Side-chain changes in a minibinder for a DksA-type zinc finger protein

A surface that mixes exposed leucines with acidic side chains poses a chemical problem: a binder has to cover the hydrocarbon while leaving the nearby charges with water or a partner. The target here, a DksA-type zinc finger protein from Aeromonas, presented such a site along a helix and its adjoining loops. All structures and binding effects were computed with a model, not measured.

Target sequence: MCELSEARLIEWRRRLESLWAEARAELVARMEATQVGEMGPELAQCDTEQLISIGQRLLPNQSAPLTARLLHVEAALCQMELGLYGLCADCEEPLSVAALDQDPALQRCPRCESRYRKGNHAHEL

Starting minibinder, 67 residues: QNYDEYYKSLLREILEEASRRLGGTYSVEELKEALKKAKEKYPKEIRRLLRERNVEKIAEYMIMMLQ

Predicted complex (target, then binder):
């Protein structure tokens, strides 16, 4: 059932790599906007985990959407390397092609996404 | 939630284990190609080993692809 065409996987990978570069560049740009000194060379050497940690310290109210986006993009790229792309991260059911066309970094099906959100807010729900 | 890091850590551990067994003589790109070949040749077995997070056994298959 994960019979995703090679051509579609190539296109989704290209889009993911572009999204990765865009999300990283935006995060770095916002970090540099908060500092007086040059940070570019140091930030260029950071892996994603380091960059997210720095962003949480420097941009506590701004970084979360960009870091979530970066993590989802990287998870999707890793899924491609592992041969697991297109499967829900929680239940392993195939994600729809239409959903992946809209967001190639999609990690969860709607049901598991709802369950995940309830887990984060369980006491209120 | 660290579910996004699950796949990153799994891939990292696989590549590190294979690299360690091969004495660090292969590039990351060569190891990724070996993983691709292992998945192509043994798709059901590799899928099962990924679910089990059996990093050592996956590395064994990757080494076979490089020989």
């Amino acid at each position: 059932m994960c019979e995703l065409s090679e051509a579609r996987l190539i296109e989704w990978r290209r889009r993911l790599e572009s999204l990765w570069a865009e999300a990283r560049a935006e995060l770095v740009a916002r970090m540099e906007a908060t500092q007086v000194g040059e940070m570019g060379p140091e930030l260029a050497q950071c892996d994603t985990e380091q960059l997210i940690s720095i962003g949480q310290r420097l941009l506590p109210n701004q970084s979360a959407p960009l870091t979530a986006r970066l993590l989802h993009v990287e998870a999707a790229l890793c899924q491609m390397e592992l041969g697991l792309y297109g499967l829900c991260a929680d239940c392993e059911e195939p994600l729809s092609v239409a959903a992946l066309d809209q967001d190639p970094a999609l990690q969860r099906c709607p049901r598991c996404e709802s369950r995940y959100r309830k887990g984060n807010h369980a006491h209120e729900l | 939630q660290n579910y996004d890091e699950y796949y990153k850590s799994l891939l990292r551990e696989i590549l590190e284990e294979a690299s360690r067994r091969l004495g660090g003589t292969y590039s990351v790109e060569e190891l990724k190609e070996a993983l691709k070949k292992a998945k192509e040749k043994y798709p059901k077995e590799i899928r099962r080993l990924l679910r089990e997070r059996n990093v050592e056994k996956i590395a064994e298959y990757m080494i076979m692809m490089l020989q």

The binder's first helix lay against the site, with the second and third helices adding contacts. Each step compared a mutation with the parent sequence, meaning the best design up to that point.

Step 1 was L11Y, in the first helix, where binder Leu11 rested against target Cys78, Glu81 and Leu82. Predicted binding was far weaker, and the mutation was dropped. The variant could not be placed reliably on the target, possibly because the large, rigid ring did not fit the space.

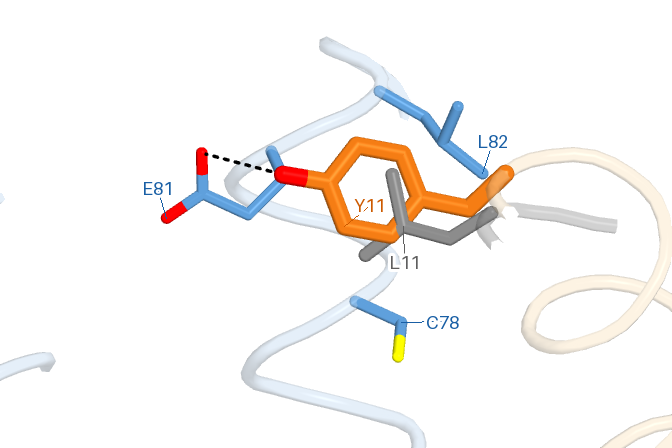
L11Y beside target Cys78, Glu81 and Leu82, with the old side chain gray, the new one orange and target residues blue. These views use one predicted model apiece and draw its polar contacts as dashes; the discussion ignores those that don't recur across predictions.

Step 2, L11A, cut the same leucine back to a methyl group. The change was predicted to be neutral, and the parent sequence stood. Ala11 reached only target Leu82, while binder Tyr3 gained hydrogen bonds to target Asp90 and Arg108, which may have offset the lost packing.

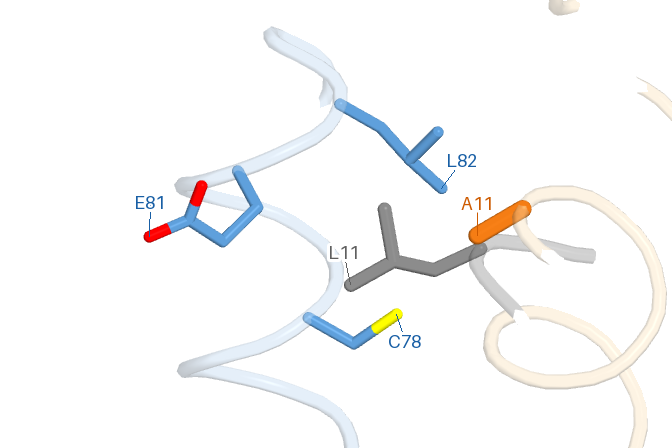
L11A with target Cys78, Glu81 and Leu82.

In step 3, L11K put a positive charge where the leucine met target Cys78, Glu81 and Leu82. This was a poorer predicted binder and was set aside. Its binding mode was uncertain, but the cost of partly burying an amine probably exceeded any attraction to Glu81.

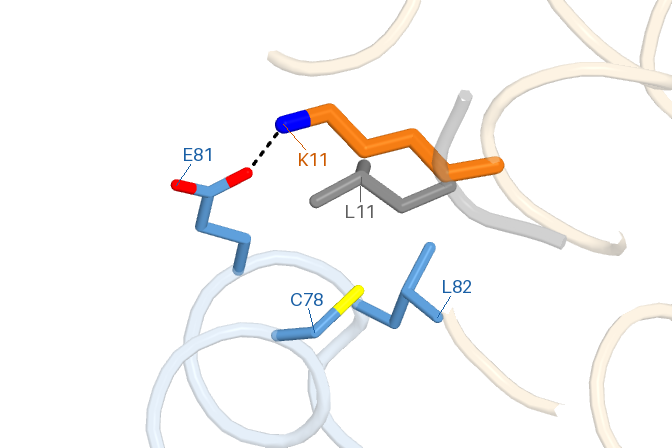
L11K with target Cys78, Glu81 and Leu82.

Step 4 tested R51K in the third helix, where binder Arg51 formed a salt bridge with target Glu92. Predicted binding was about the same, so arginine stayed. Lysine made the same bridge, suggesting that either cation could serve here.

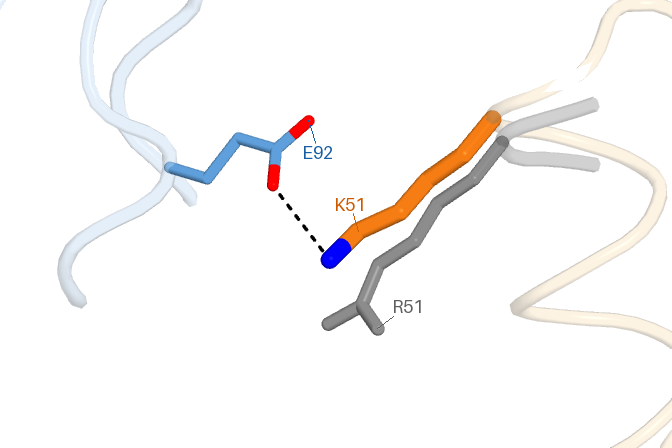
R51K opposite target Glu92.

Step 5, Y7E, replaced a first-helix tyrosine that lay against target Gln79, Leu82, Leu84 and Ala89. It was computed to be highly unfavorable and was discarded. No dependable model of the complex emerged. A carboxylate would likely lose water on this largely nonpolar patch and get little in return.

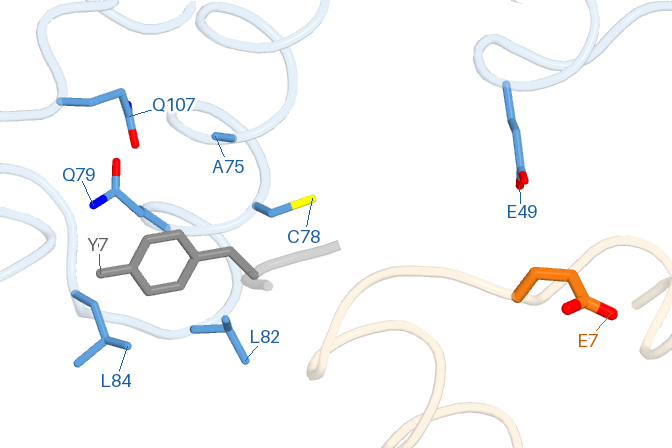
Y7E laid onto the earlier design's pose, with target residues including Gln79, Leu82 and Leu84.

Step 6 introduced E5S at a first-helix glutamate that only grazed target Leu71. The variant outperformed the starting design in silico and became the parent sequence. Ser5 merely brushed target Ala75, so direct contacts did not explain the gain. Removing a negative charge near an acidic target may have helped.

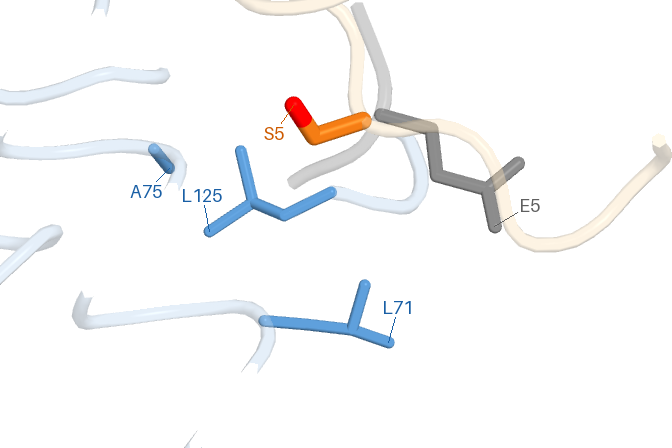
E5S near target Leu71, Ala75 and Leu125.

In step 7, L10D placed an aspartate in the first helix where binder Leu10 touched target Leu82. The mutation was predicted to be strongly deleterious, and leucine was retained. The variant had no well-defined position on the target. A short, charged side chain is a poor cover for leucine, and aspartate may also have destabilized the helix.

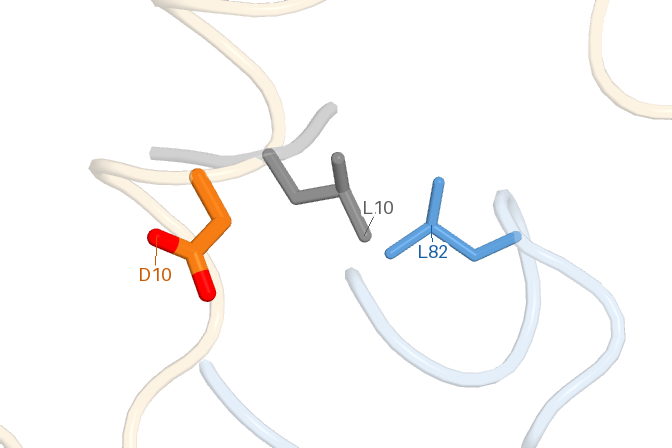
L10D next to target Leu82.

Step 8 was K8M. Binder Lys8, also in the first helix, paired with target Glu74 and leaned on Cys78. Predicted binding was weaker, leaving the parent sequence unchanged. Met8 still touched both residues, and binder Asp4 picked up contact with target His72, but the salt bridge was gone. Packing alone apparently could not replace the charge pair.

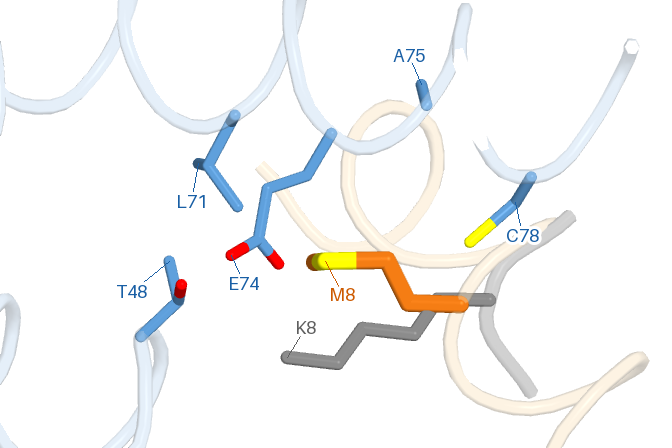
K8M among target residues including Leu71, Glu74 and Cys78.

Step 9, K32A, shortened a second-helix lysine that lay against target Glu81. The variant underperformed by a wide margin in silico and was not kept. Ala32 scarcely reached the glutamate. Although the lysine had shown no salt bridge, its length and its positive charge near that acid may both have mattered.

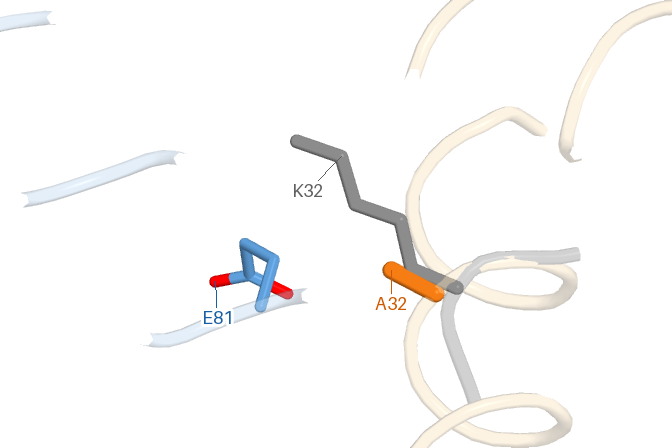
K32A beside target Glu81.

In step 10, Y7H put a smaller, more polar ring where binder Tyr7 met target Gln79, Leu82, Leu84 and Ala89. The computed effect was neutral, and tyrosine stayed. His7 no longer reached Leu84 or Ala89, but it hydrogen-bonded to Gln79 and kept contact with Leu82, which seemed to be enough.

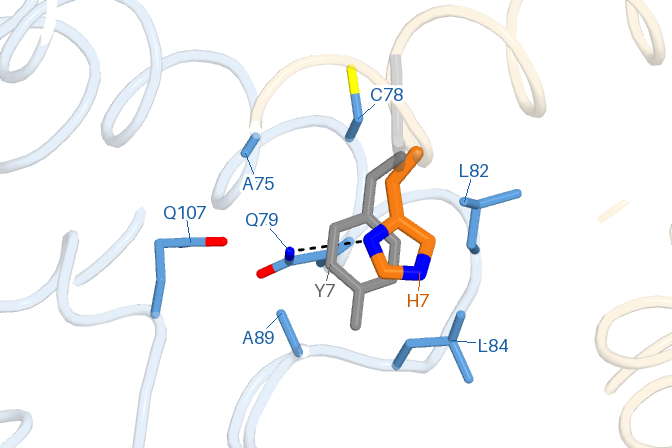
Y7H with target residues including Gln79, Leu82, Leu84 and Ala89.

Step 11 tested D4A in the first helix. Binder Asp4 had touched target Leu71 and His72 in the starting design, and in the parent sequence it sat close to the like charge of target Glu49. The mutation was predicted to be beneficial, making D4A/E5S the parent sequence. Ala4 nestled against target Leu71 and Ala75, and binder Tyr3 gained a hydrogen bond to target Asp90 and contact with Gln107. Binder Lys8 and Lys32 lost their packing against target Cys78 and Glu81, respectively. Relief of repulsion and a small hydrophobic contact probably outweighed those losses.

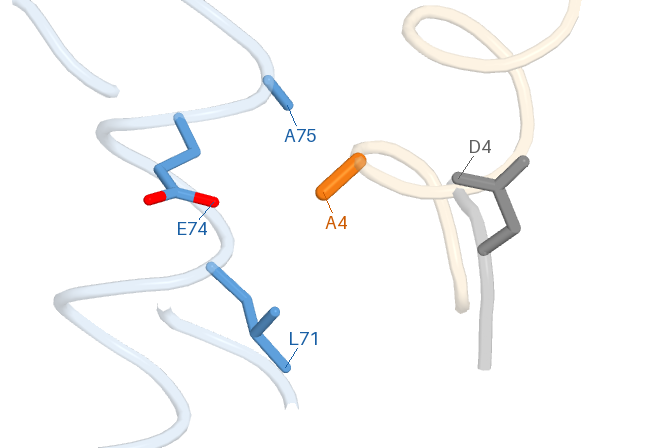
D4A with target Leu71, Glu74 and Ala75, the old binder laid onto the new pose.

Step 12, Y7M, substituted a flexible thioether for binder Tyr7, which now hydrogen-bonded to target Gln79 and touched Cys78, Leu82, Leu84 and Ala89. The result was a poorer predicted binder, and it was dropped. Met7 held only Cys78 and Leu82, while binder Tyr3 traded its hydrogen bonds to target Asp90 and Arg108 for one to Gln79. The flexible chain may have gained too little contact to pay for being held still.

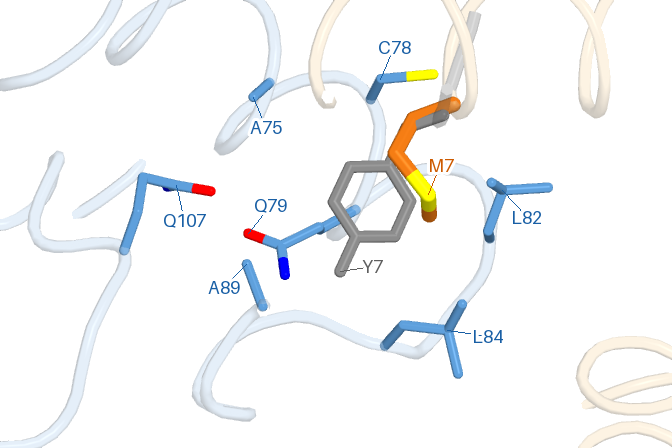
Y7M with target residues including Cys78, Gln79 and Leu82.

Step 13 was L11V, at the binder leucine that contacted target Cys78, Glu81 and Leu82. Predicted binding was much weaker, so Leu11 remained. Val11 touched only Leu82, and the packing of binder Lys8 shifted from target Glu74 to Cys78. Since alanine had been tolerated in the starting design, smaller size alone was an unlikely cause. Valine's branch next to the backbone may have suited this helical position badly.

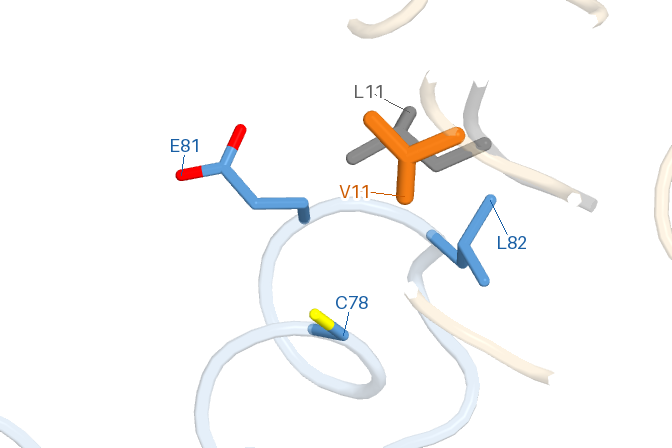
L11V with target Cys78, Glu81 and Leu82.

In step 14, K39L changed a second-helix lysine that hydrogen-bonded to the backbone of target Glu81 and lay over Leu82 and Gly83. This was computed to be favorable, and D4A/E5S/K39L became the parent sequence. Leu39 gave up the hydrogen bond but still covered Leu82 and Gly83, presumably without the cost of stripping water from a charge.

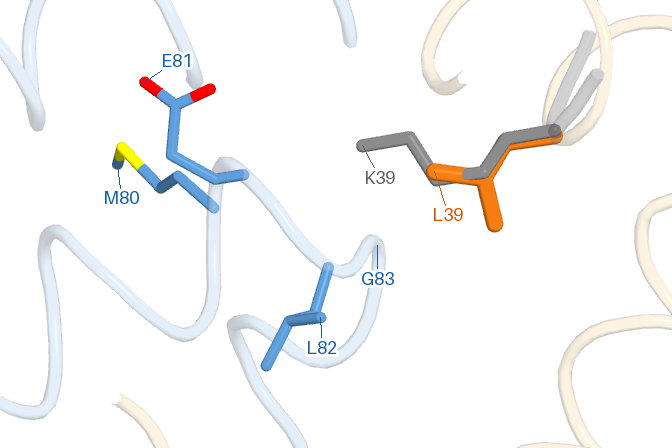
K39L beside target Met80, Glu81, Leu82 and Gly83.

Step 15, S5K, added a positive charge at binder Ser5, which had no lasting contact with the target. Predicted binding hardly moved, and serine was kept. Lys5 only skimmed target Glu49, probably too loosely to form a useful pair.

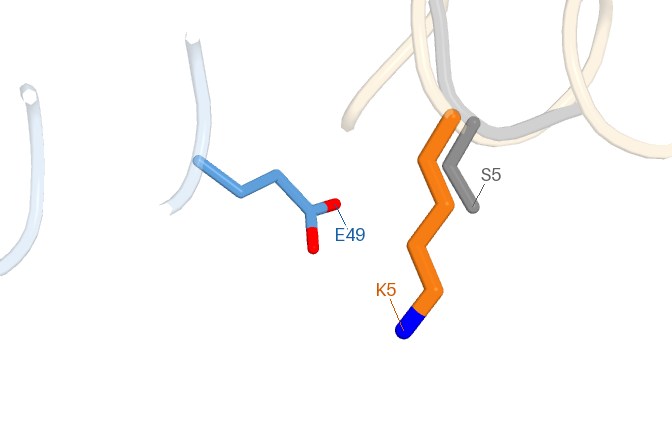
S5K near target Glu49.

Step 16 tested S9A at another first-helix serine that stood clear of the target. The variant performed on a par with the parent sequence in silico and was not adopted. Ala9 also stayed out of contact, which likely explained the tolerance, although binder Tyr7 lost its hydrogen bond to target Gln79.

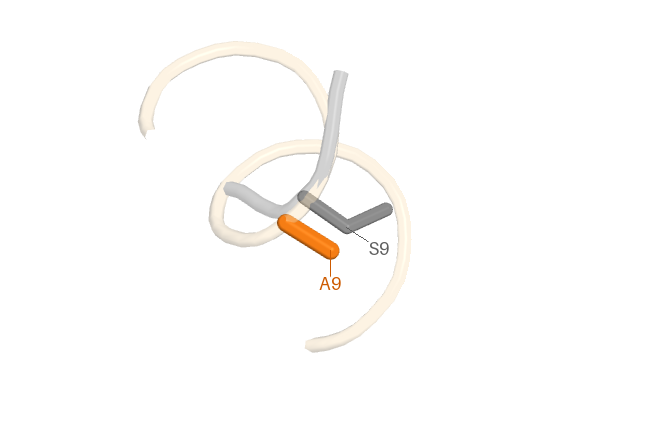
S9A, with no target residue close enough to be drawn.

Step 17, Y7I, put a branched aliphatic side chain where binder Tyr7 hydrogen-bonded to target Gln79 and touched Leu82, Leu84 and Ala89. It was predicted to be neutral, and tyrosine remained. Ile7 sat against target Ala75, Cys78 and Leu82, and binder Tyr3 moved from target Asp90 and Arg108 to Ala75 and Gln79. Methionine had produced the same shift, so isoleucine's greater rigidity or its contact with Ala75 may have made the difference between them.

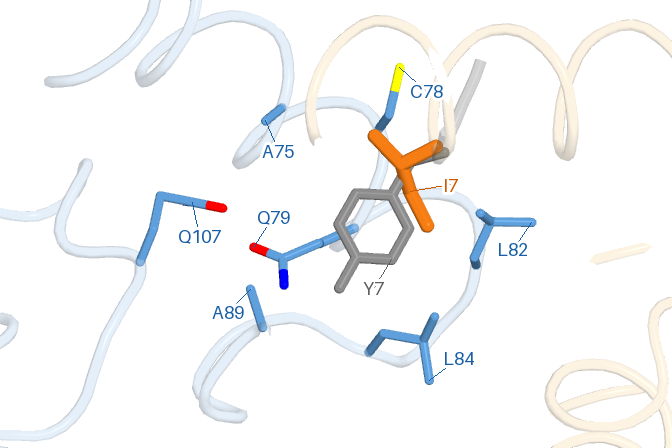
Y7I with target residues including Ala75, Cys78, Gln79 and Leu82.

The best design of the series was D4A/E5S/K39L, a far better predicted binder than the starting design, with a confidently modelled interface.

Its sequence: QNYASYYKSLLREILEEASRRLGGTYSVEELKEALKKALEKYPKEIRRLLRERNVEKIAEYMIMMLQ

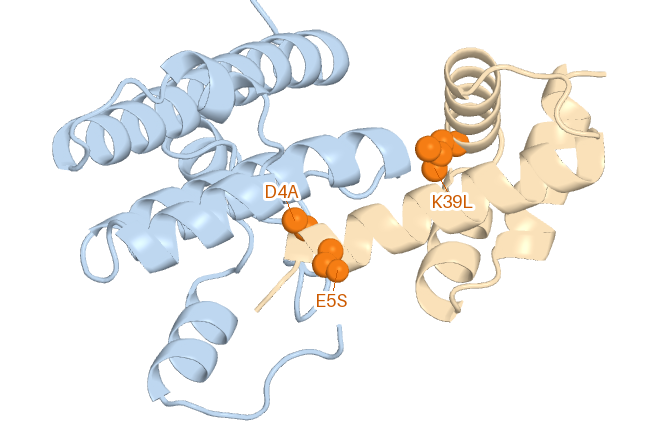
The whole final complex, with the target pale blue, the binder pale orange and the D4A/E5S/K39L side chains as orange spheres.

Overall, the predictions favored an uncharged cover over target Leu82, formed by binder Tyr7, Leu10, Leu11, Leu39 and Leu50, the last of which was never varied. Position 7 accepted tyrosine, histidine or isoleucine, position 11 accepted leucine or alanine, and position 39 did better with leucine than lysine. Binder Tyr3 and Arg47, also unvaried, extended the interface onto the target's loops.

Around that cover, the predictions favored long, positive side chains facing the target's acids: binder Lys8 at Glu74, Lys32 at Glu81, and arginine or lysine at position 51 opposite Glu92. They preferred alanine at binder position 4, and serine or lysine at 5. They argued against methionine at 7 or 8, against tyrosine, lysine or valine at 11, against shortening Lys32 and, most consistently, against acidic side chains at positions 4, 5, 7 and 10 of the first helix.